# An antibody Fv against a metal-sulfur cluster assembly factor

The binder covered a surface of loops and short helical stretches near the C-terminus of its target, a metal-sulfur cluster assembly factor from Verrucomicrobiota. No experiments were performed: all structures were computed, and each effect was judged by a structure predictor's score for the interface.

Target: MIREEALWEALRRVVDPELGCNIVDLGLVYELECREDRVRVHMTTTNPGCPLEGVLVAGAQQALLSVPGVTEAEVIVVHDPPWHPGLVRPEGWSDLHARD

Starting Fv: VH: DVQLQESGPSLVKPSQTLSLTCSVTGDSVSRGFWSWIRKFPGNRLEYMGFVGYNGNTDYNPSLKSRISITRDTSKNQYYLDLNSVTTEDTATYYCANLLTFYWGQGTLVTVSA VL: DIVLTQSPATLSVTPGNSVSLSCRASQSVSKRLHWYQQKSHESPRLLIKYASERVSGIPSRFSGSGSGTDFTLSINSVETEDFGMYFCQQFHQLPYTFGGGTKLEIK

Modelled complex:
Amino acid sequence: MIREEALWEALRRVVDPELGCNIVDLGLVYELECREDRVRVHMTTTNPGCPLEGVLVAGAQQALLSVPGVTEAEVIVVHDPPWHPGLVRPEGWSDLHARD
Amino acid sequence: DVQLQESGPSLVKPSQTLSLTCSVTGDSVSRGFWSWIRKFPGNRLEYMGFVGYNGNTDYNPSLKSRISITRDTSKNQYYLDLNSVTTEDTATYYCANLLTFYWGQGTLVTVSA
Amino acid sequence: DIVLTQSPATLSVTPGNSVSLSCRASQSVSKRLHWYQQKSHESPRLLIKYASERVSGIPSRFSGSGSGTDFTLSINSVETEDFGMYFCQQFHQLPYTFGGGTKLEIK
Repeated sequence: MIREEALWEALRRVVDPELGCNIVDLGLVYELECREDRVRVHMTTTNPGCPLEGVLVAGAQQALLSVPGVTEAEVIVVHDPPWHPGLVRPEGWSDLHARD
Repeated sequence: DVQLQESGPSLVKPSQTLSLTCSVTGDSVSRGFWSWIRKFPGNRLEYMGFVGYNGNTDYNPSLKSRISITRDTSKNQYYLDLNSVTTEDTATYYCANLLTFYWGQGTLVTVSA
Repeated sequence: DIVLTQSPATLSVTPGNSVSLSCRASQSVSKRLHWYQQKSHESPRLLIKYASERVSGIPSRFSGSGSGTDFTLSINSVETEDFGMYFCQQFHQLPYTFGGGTKLEIK
């Protein structure tokens, strides 16, 4: 039995390289579903057409597959609704600035 | 100990520009995002827009042609300019950070001839 | 825009009784809804974030529930300091929108 909390913990290890904050605290993860050994995530990026989208998708997929019991992980990028700063959880807010 | 404080005129004539300042202490306007919200007579709240840490803005489409939100990081202030006001723009204006939920005290702006 | 409809507009209650305030969204906002309290001459105060997460320092008599389009703020055993305006706000998408408010007043 895969624990949903373990999936969220894994996703928190994925850091947006532009903002330096994990994708969960940035509010980039819109949905997380787990059925048996298969996981599906709907996530977004801070900008449509972000050149780092592939890196974030690959990172999220690898993080989910690292959870014991997960054999398949599907990461779907969505842009509706578009991401906005109000989705950021307070824990991630102190790092909302462009990196040098 | 974060404080936001609105300042500016309390009376503006129709067709003029309403200009307000939010002074921030205890936090930096170079981080997060900084919003303007107004409350009309009758207690209706309206999100007006924000300016973010990277200088990007978002404006409520209902105001997009009339609104500008800017910041001055050296003064730790951000601003509202609302052009071509009418009596329908009479409201209490709040500056607020909707990530940290700190709000200013609000300032009533009356638009009348 | 997402329209938030709060009901009732005014709720009269005797202190000690419990009440529920409704907020309905014109489309799903998932759990991306906040509840605020605003007393006379004060700024809005966040009570509940993400539909059900009580903010630190808010009395346990306040609770939130719901997801999607129907949301409820419950106040168990209303106290005299609870009278004032209550607003819901969605942050699912821009522009953020607020409900019209419920005035909680002494019966």

Heavy- and light-chain residues carry the prefixes H: and L: and are numbered sequentially along each chain; target residues have no prefix. Initially, the light chain met Pro81, His84, Gly86, Leu87 and Arg89, while the heavy chain met Pro85, Gly86, Trp93, Leu96 and His97. Each variant was compared with the parent sequence, the best design up to that point.

## 1. H:Y53N, L:F91H and L:H92F

H:Tyr53 in CDR-H2 lay against Leu96 and His97. In CDR-L3, L:Phe91 and L:His92 hydrogen-bonded to His84 through their backbones, and L:His92 also touched Pro81. The variant came out far ahead in the prediction and became the parent sequence.

In a shifted pose, H:Asn53 met Trp93, L:His91 bonded to the Gly86 backbone, and L:Phe92 rested on Tyr30 and Pro81. L:Ser30 and L:Arg32 gained bonds to the backbones of Tyr30 and Leu87, while H:Phe50 left Pro85 and L:Tyr96 lost its bond to Gly86. Better backbone pairing and aromatic packing may both have helped, but no substitution can be credited alone.

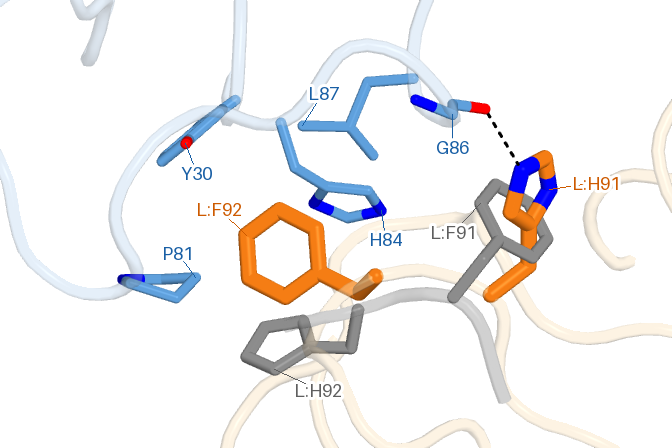
L:H92F and L:F91H near Tyr30, Pro81, His84, Gly86 and Leu87, with old side chains gray, new ones orange and target residues blue. These views use one predicted model apiece and draw its polar contacts as dashes; the description keeps to bonds found in a majority of the models.

## 2. H:F33W

H:Phe33 in CDR-H1 contacted Pro85, Gly86 and Trp93. With tryptophan there, the predicted effect was neutral, and the parent sequence stayed. The indole reached Pro85 and Trp93 but not Gly86, so extra bulk apparently offered nothing.

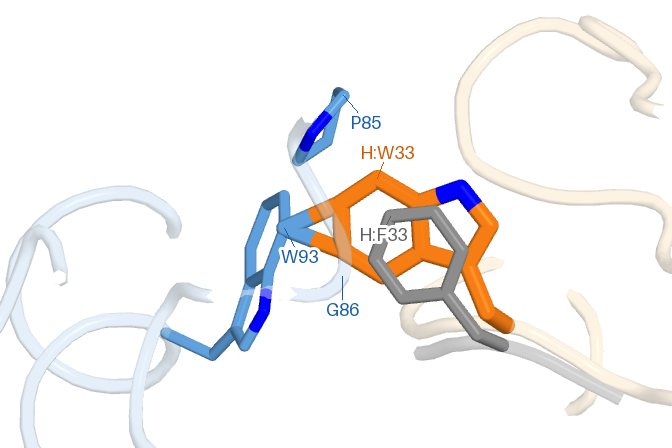
H:F33W beside Pro85, Gly86 and Trp93.

## 3. H:F33D

Aspartate replaced the same ring over Pro85, Gly86 and Trp93. This variant was inferior by the score. H:Asp33 only grazed Gly86, and H:Asn53 lost Trp93. A short, charged side chain probably suited this nonpolar patch poorly.

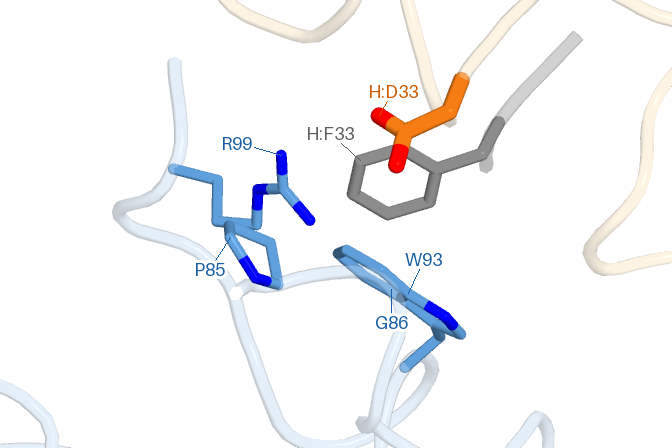
H:F33D with the target's Pro85, Gly86, Trp93 and Arg99.

## 4. L:E53W

L:Glu53 in CDR-L2, originally salt-bridged to Arg89, now only brushed it. Tryptophan was expected to reduce affinity. It lay against Pro90 in a different pose, suggesting that the large ring was accommodated at the expense of the existing fit.

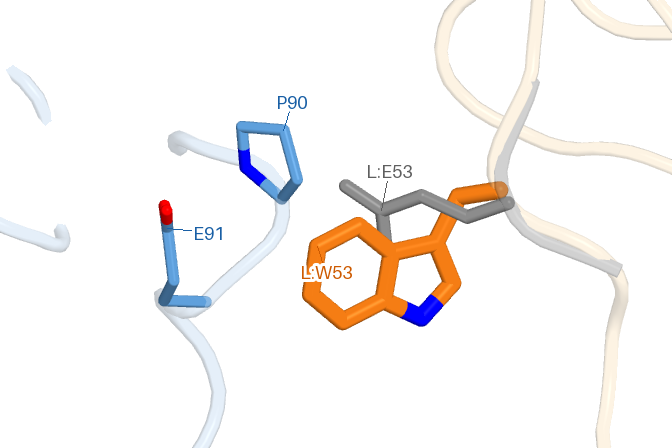
L:E53W near Pro90 and Glu91, with the old binder overlaid on the new pose.

## 5. H:N53Y, H:T100P and L:S28Y

H:Asn53 contacted Trp93, H:Thr100 in CDR-H3 skimmed Pro90, and L:Ser28 in CDR-L1 hydrogen-bonded to Glu31. The combined predicted effect was strongly negative.

The pose moved: H:Tyr53 bonded to Glu18, Thr46 and Asn47, H:Pro100 met Trp93, and L:Tyr28 found no stable partner. The heavy chain also gained contacts with His97 and Pro85, but L:Ser30 and L:Phe92 lost Tyr30, and L:Tyr50 lost Arg89. These light-chain losses seem to have outweighed the gains.

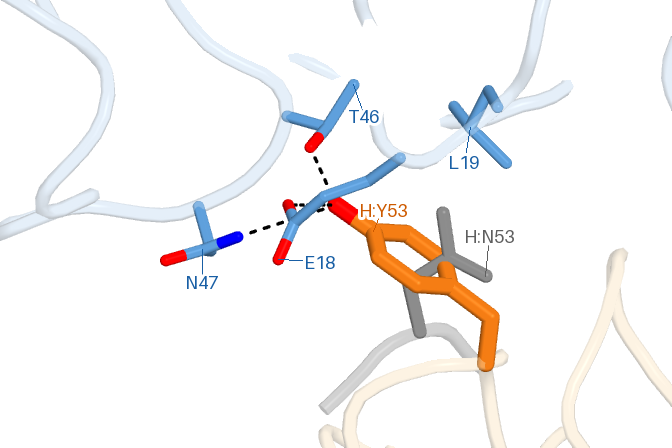
H:N53Y near Glu18, Leu19, Thr46 and Asn47, with the old binder overlaid on the new pose.

## 6. H:F33I

Isoleucine took the place of H:Phe33 against Pro85, Gly86 and Trp93. The variant was superior by the score and became the parent sequence. H:Ile33 touched Pro85 and Gly86 only lightly, so added contact does not explain the gain. A compact nonpolar residue may have eased the fit without the cost of aspartate's charge.

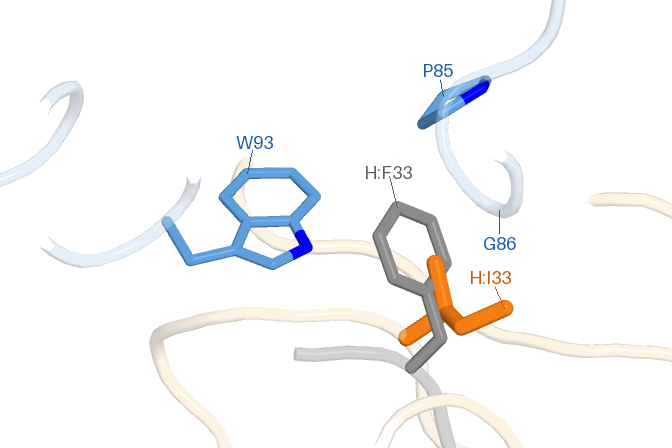
H:F33I beside Pro85, Gly86 and Trp93.

## 7. H:L99W

H:Leu99 in CDR-H3 sat against Gly86 and Trp93. Tryptophan came out level in the prediction and was not kept. It added a bond to the Pro85 backbone and contact with Val88, while H:Arg31 reached Trp93. The cost of fitting the indole may have cancelled these gains.

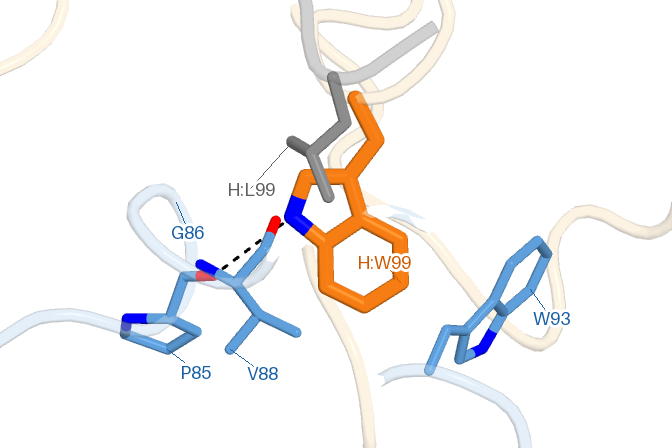
H:L99W among Pro85, Gly86, Val88 and Trp93.

## 8. H:L99I, L:R32G and L:Y50F

H:Leu99 contacted Gly86 and Trp93, L:Arg32 lay along Leu87 and bonded to its backbone, and L:Tyr50 rested on Arg89. This variant fell far behind in the prediction, and no reliable pose emerged. Removing the arginine side chain is a plausible cause, although the substitutions were not separated.

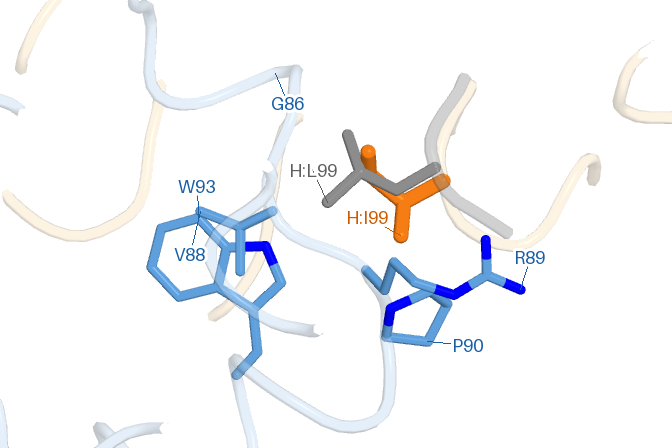
H:L99I near Gly86, Val88, Arg89, Pro90 and Trp93, with the variant overlaid on the earlier pose.

## 9. H:N53Q

H:Asn53, which touched Trp93, was lengthened by one methylene. Predicted affinity was essentially unchanged, and asparagine stayed. Glutamine made the same contact, suggesting that either amide fitted.

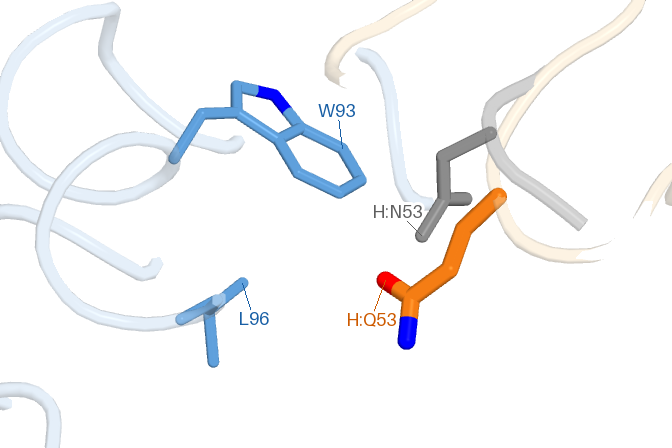
H:N53Q near Trp93 and Leu96.

## 10. H:R31Y

H:Arg31 in CDR-H1 leaned on His97. The tyrosine variant was comparable by the score and was not adopted. It also leaned on His97, so this contact probably did not depend on positive charge.

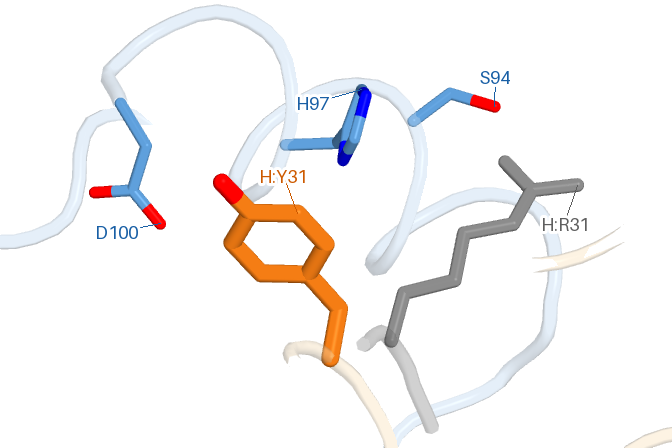
H:R31Y near Ser94, His97 and Asp100.

## 11. H:I33L, L:S28L and L:S30D

H:Ile33 lightly touched Pro85 and Gly86, L:Ser28 grazed Glu31, and L:Ser30 bonded to the Tyr30 backbone. Together the substitutions were expected to reduce affinity sharply.

H:Leu33 met Pro85, L:Leu28 had no lasting contact, and L:Asp30 merely brushed Val29 and Tyr30. Unlike serine, aspartate normally cannot donate a side-chain hydrogen bond, which may account for part of the loss.

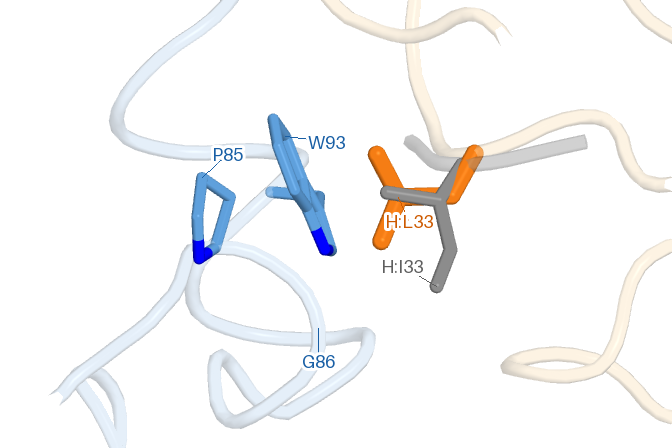
H:I33L beside Pro85, Gly86 and Trp93.

## 12. L:L94F

L:Leu94 in CDR-L3 lay against His84. Phenylalanine proved greatly inferior by the score, and the binder could not be placed with confidence. The space beside His84 may have been too tight for a rigid ring.

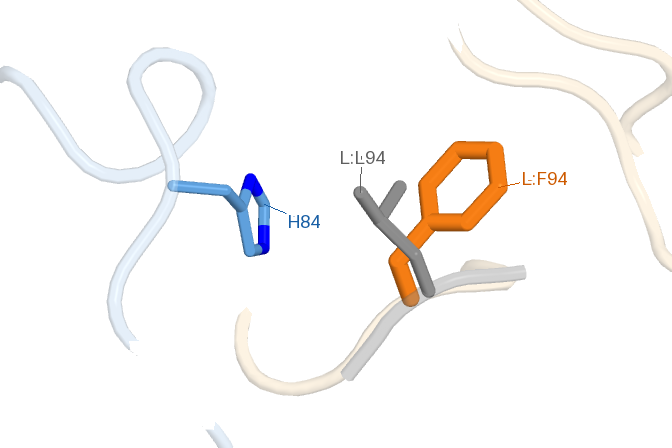
L:L94F beside His84.

## 13. L:Y50L

L:Tyr50 in CDR-L2 rested on Arg89. With leucine, the predicted effect was negative. Little contact with Arg89 remained, perhaps because leucine lacks the flat aromatic face that suits an arginine side chain.

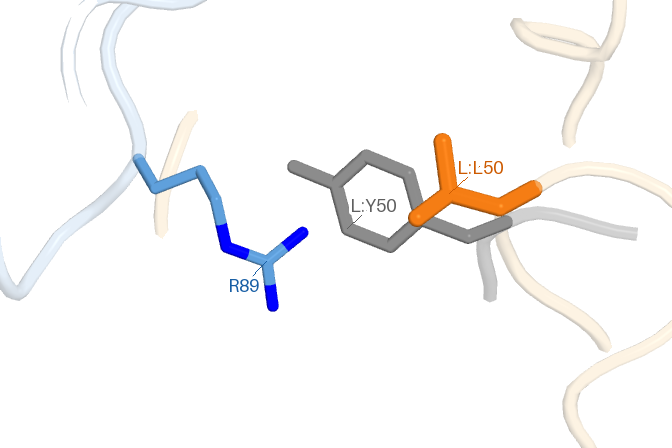
L:Y50L beside Arg89.

## 14. L:R32Y, L:H91E and L:F92Y

L:Arg32 and L:His91 bonded to the backbones of Leu87 and Gly86, respectively, and L:Phe92 covered Tyr30 and Pro81. The variant came out far behind in the prediction, without a trustworthy pose. Disturbing neighboring backbone bonds while adding a negative charge may have been responsible, but the individual effects are unknown.

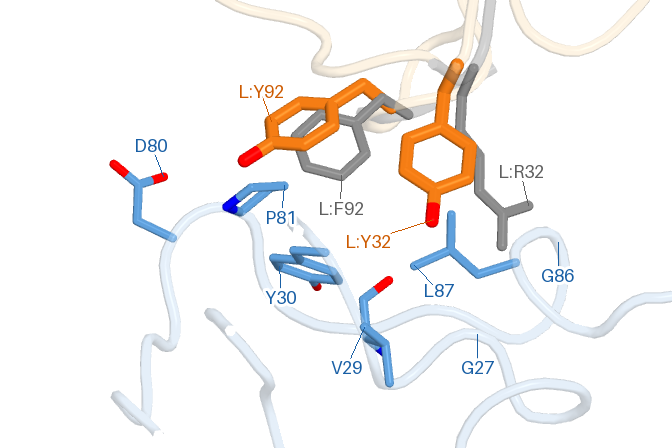
L:F92Y and L:R32Y near Tyr30, Pro81, Gly86 and Leu87, with the variant overlaid on the earlier pose.

## 15. H:L99F

Phenylalanine replaced H:Leu99 against Gly86 and Trp93. It was expected to reduce affinity, although both contacts persisted. One reading is that it brought aromatic bulk without tryptophan's compensating hydrogen bond.

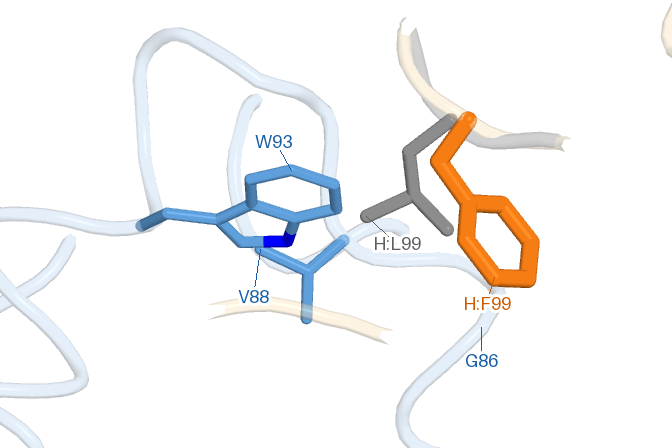
H:L99F among Gly86, Val88 and Trp93.

## 16. L:Y96V

L:Tyr96 in CDR-L3 both pressed against His84 and hydrogen-bonded to it. The valine variant was inferior by the score. Valine made no consistent target contact. The backbones of L:His91 and L:Phe92 bonded to His84, and L:His91 reached Leu87, but this apparently did not make up for the tyrosine.

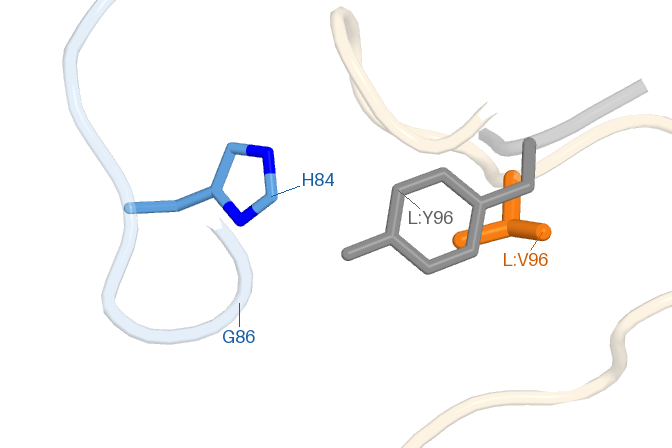
L:Y96V near His84 and Gly86.

## 17. L:Y50W

Tryptophan replaced L:Tyr50 at its contact with Arg89. The variant came out behind in the prediction. Like leucine, the indole scarcely reached Arg89, so ring size and placement probably mattered as well as aromaticity.

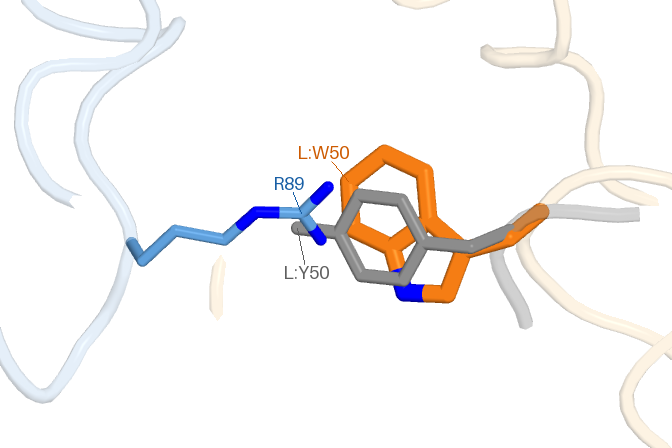
L:Y50W beside Arg89.

## 18. H:L99Q

H:Leu99, lying against Gly86 and Trp93, became glutamine. This substitution was expected to enhance affinity and was kept.

H:Gln99 retained both contacts and bonded to the backbones of Pro85 and Val88. H:Arg31 and H:Thr100 gained contact with Trp93, while H:Asn53 lost it. A slender amide could probably satisfy the target's backbone without the bulk of tryptophan or phenylalanine.

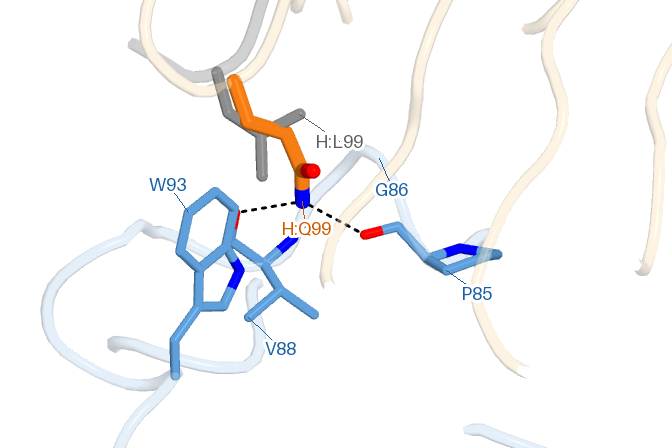
H:L99Q among Pro85, Gly86, Val88 and Trp93.

## The best design

Variant 18, carrying H:F33I, H:Y53N, H:L99Q, L:F91H and L:H92F, was the best overall. It was far superior to the start by the score, and its interface was predicted with confidence.

Final Fv: VH: DVQLQESGPSLVKPSQTLSLTCSVTGDSVSRGIWSWIRKFPGNRLEYMGFVGNNGNTDYNPSLKSRISITRDTSKNQYYLDLNSVTTEDTATYYCANLQTFYWGQGTLVTVSA VL: DIVLTQSPATLSVTPGNSVSLSCRASQSVSKRLHWYQQKSHESPRLLIKYASERVSGIPSRFSGSGSGTDFTLSINSVETEDFGMYFCQQHFQLPYTFGGGTKLEIK

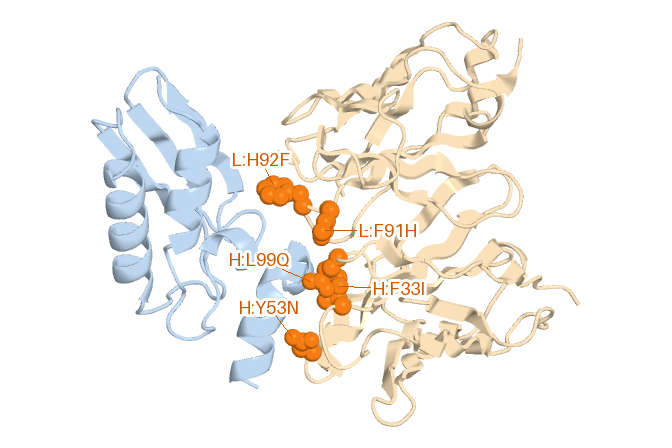
The final complex, with the target pale blue, the binder pale orange and side chains that differ from the start as orange spheres.

## What this target wants from a binder

The predictions favor hydrogen bonds to the backbone from Pro85 to Val88, supplied by H:Gln99, L:His91 and L:Arg32, and to that of Tyr30, supplied by L:Ser30. Of these positions, only H:99 was tested alone, and it preferred a slim polar side chain.

Around those bonds, they favor closely fitted packing: compact, nonpolar H:Ile33 over Pro85 and Gly86, L:Leu94 and L:Tyr96 at His84, and L:Tyr50 on Arg89. L:Phe92 covered Tyr30 and Pro81, though its contribution was never isolated. H:31 and H:53 each tolerated an alternative side chain.

The predictions argue against aspartate at H:33, phenylalanine at H:99 or L:94, tryptophan at L:53, and replacing the tyrosines at L:50 and L:96. No single substitution to a larger aromatic residue improved predicted binding, even when it added contacts.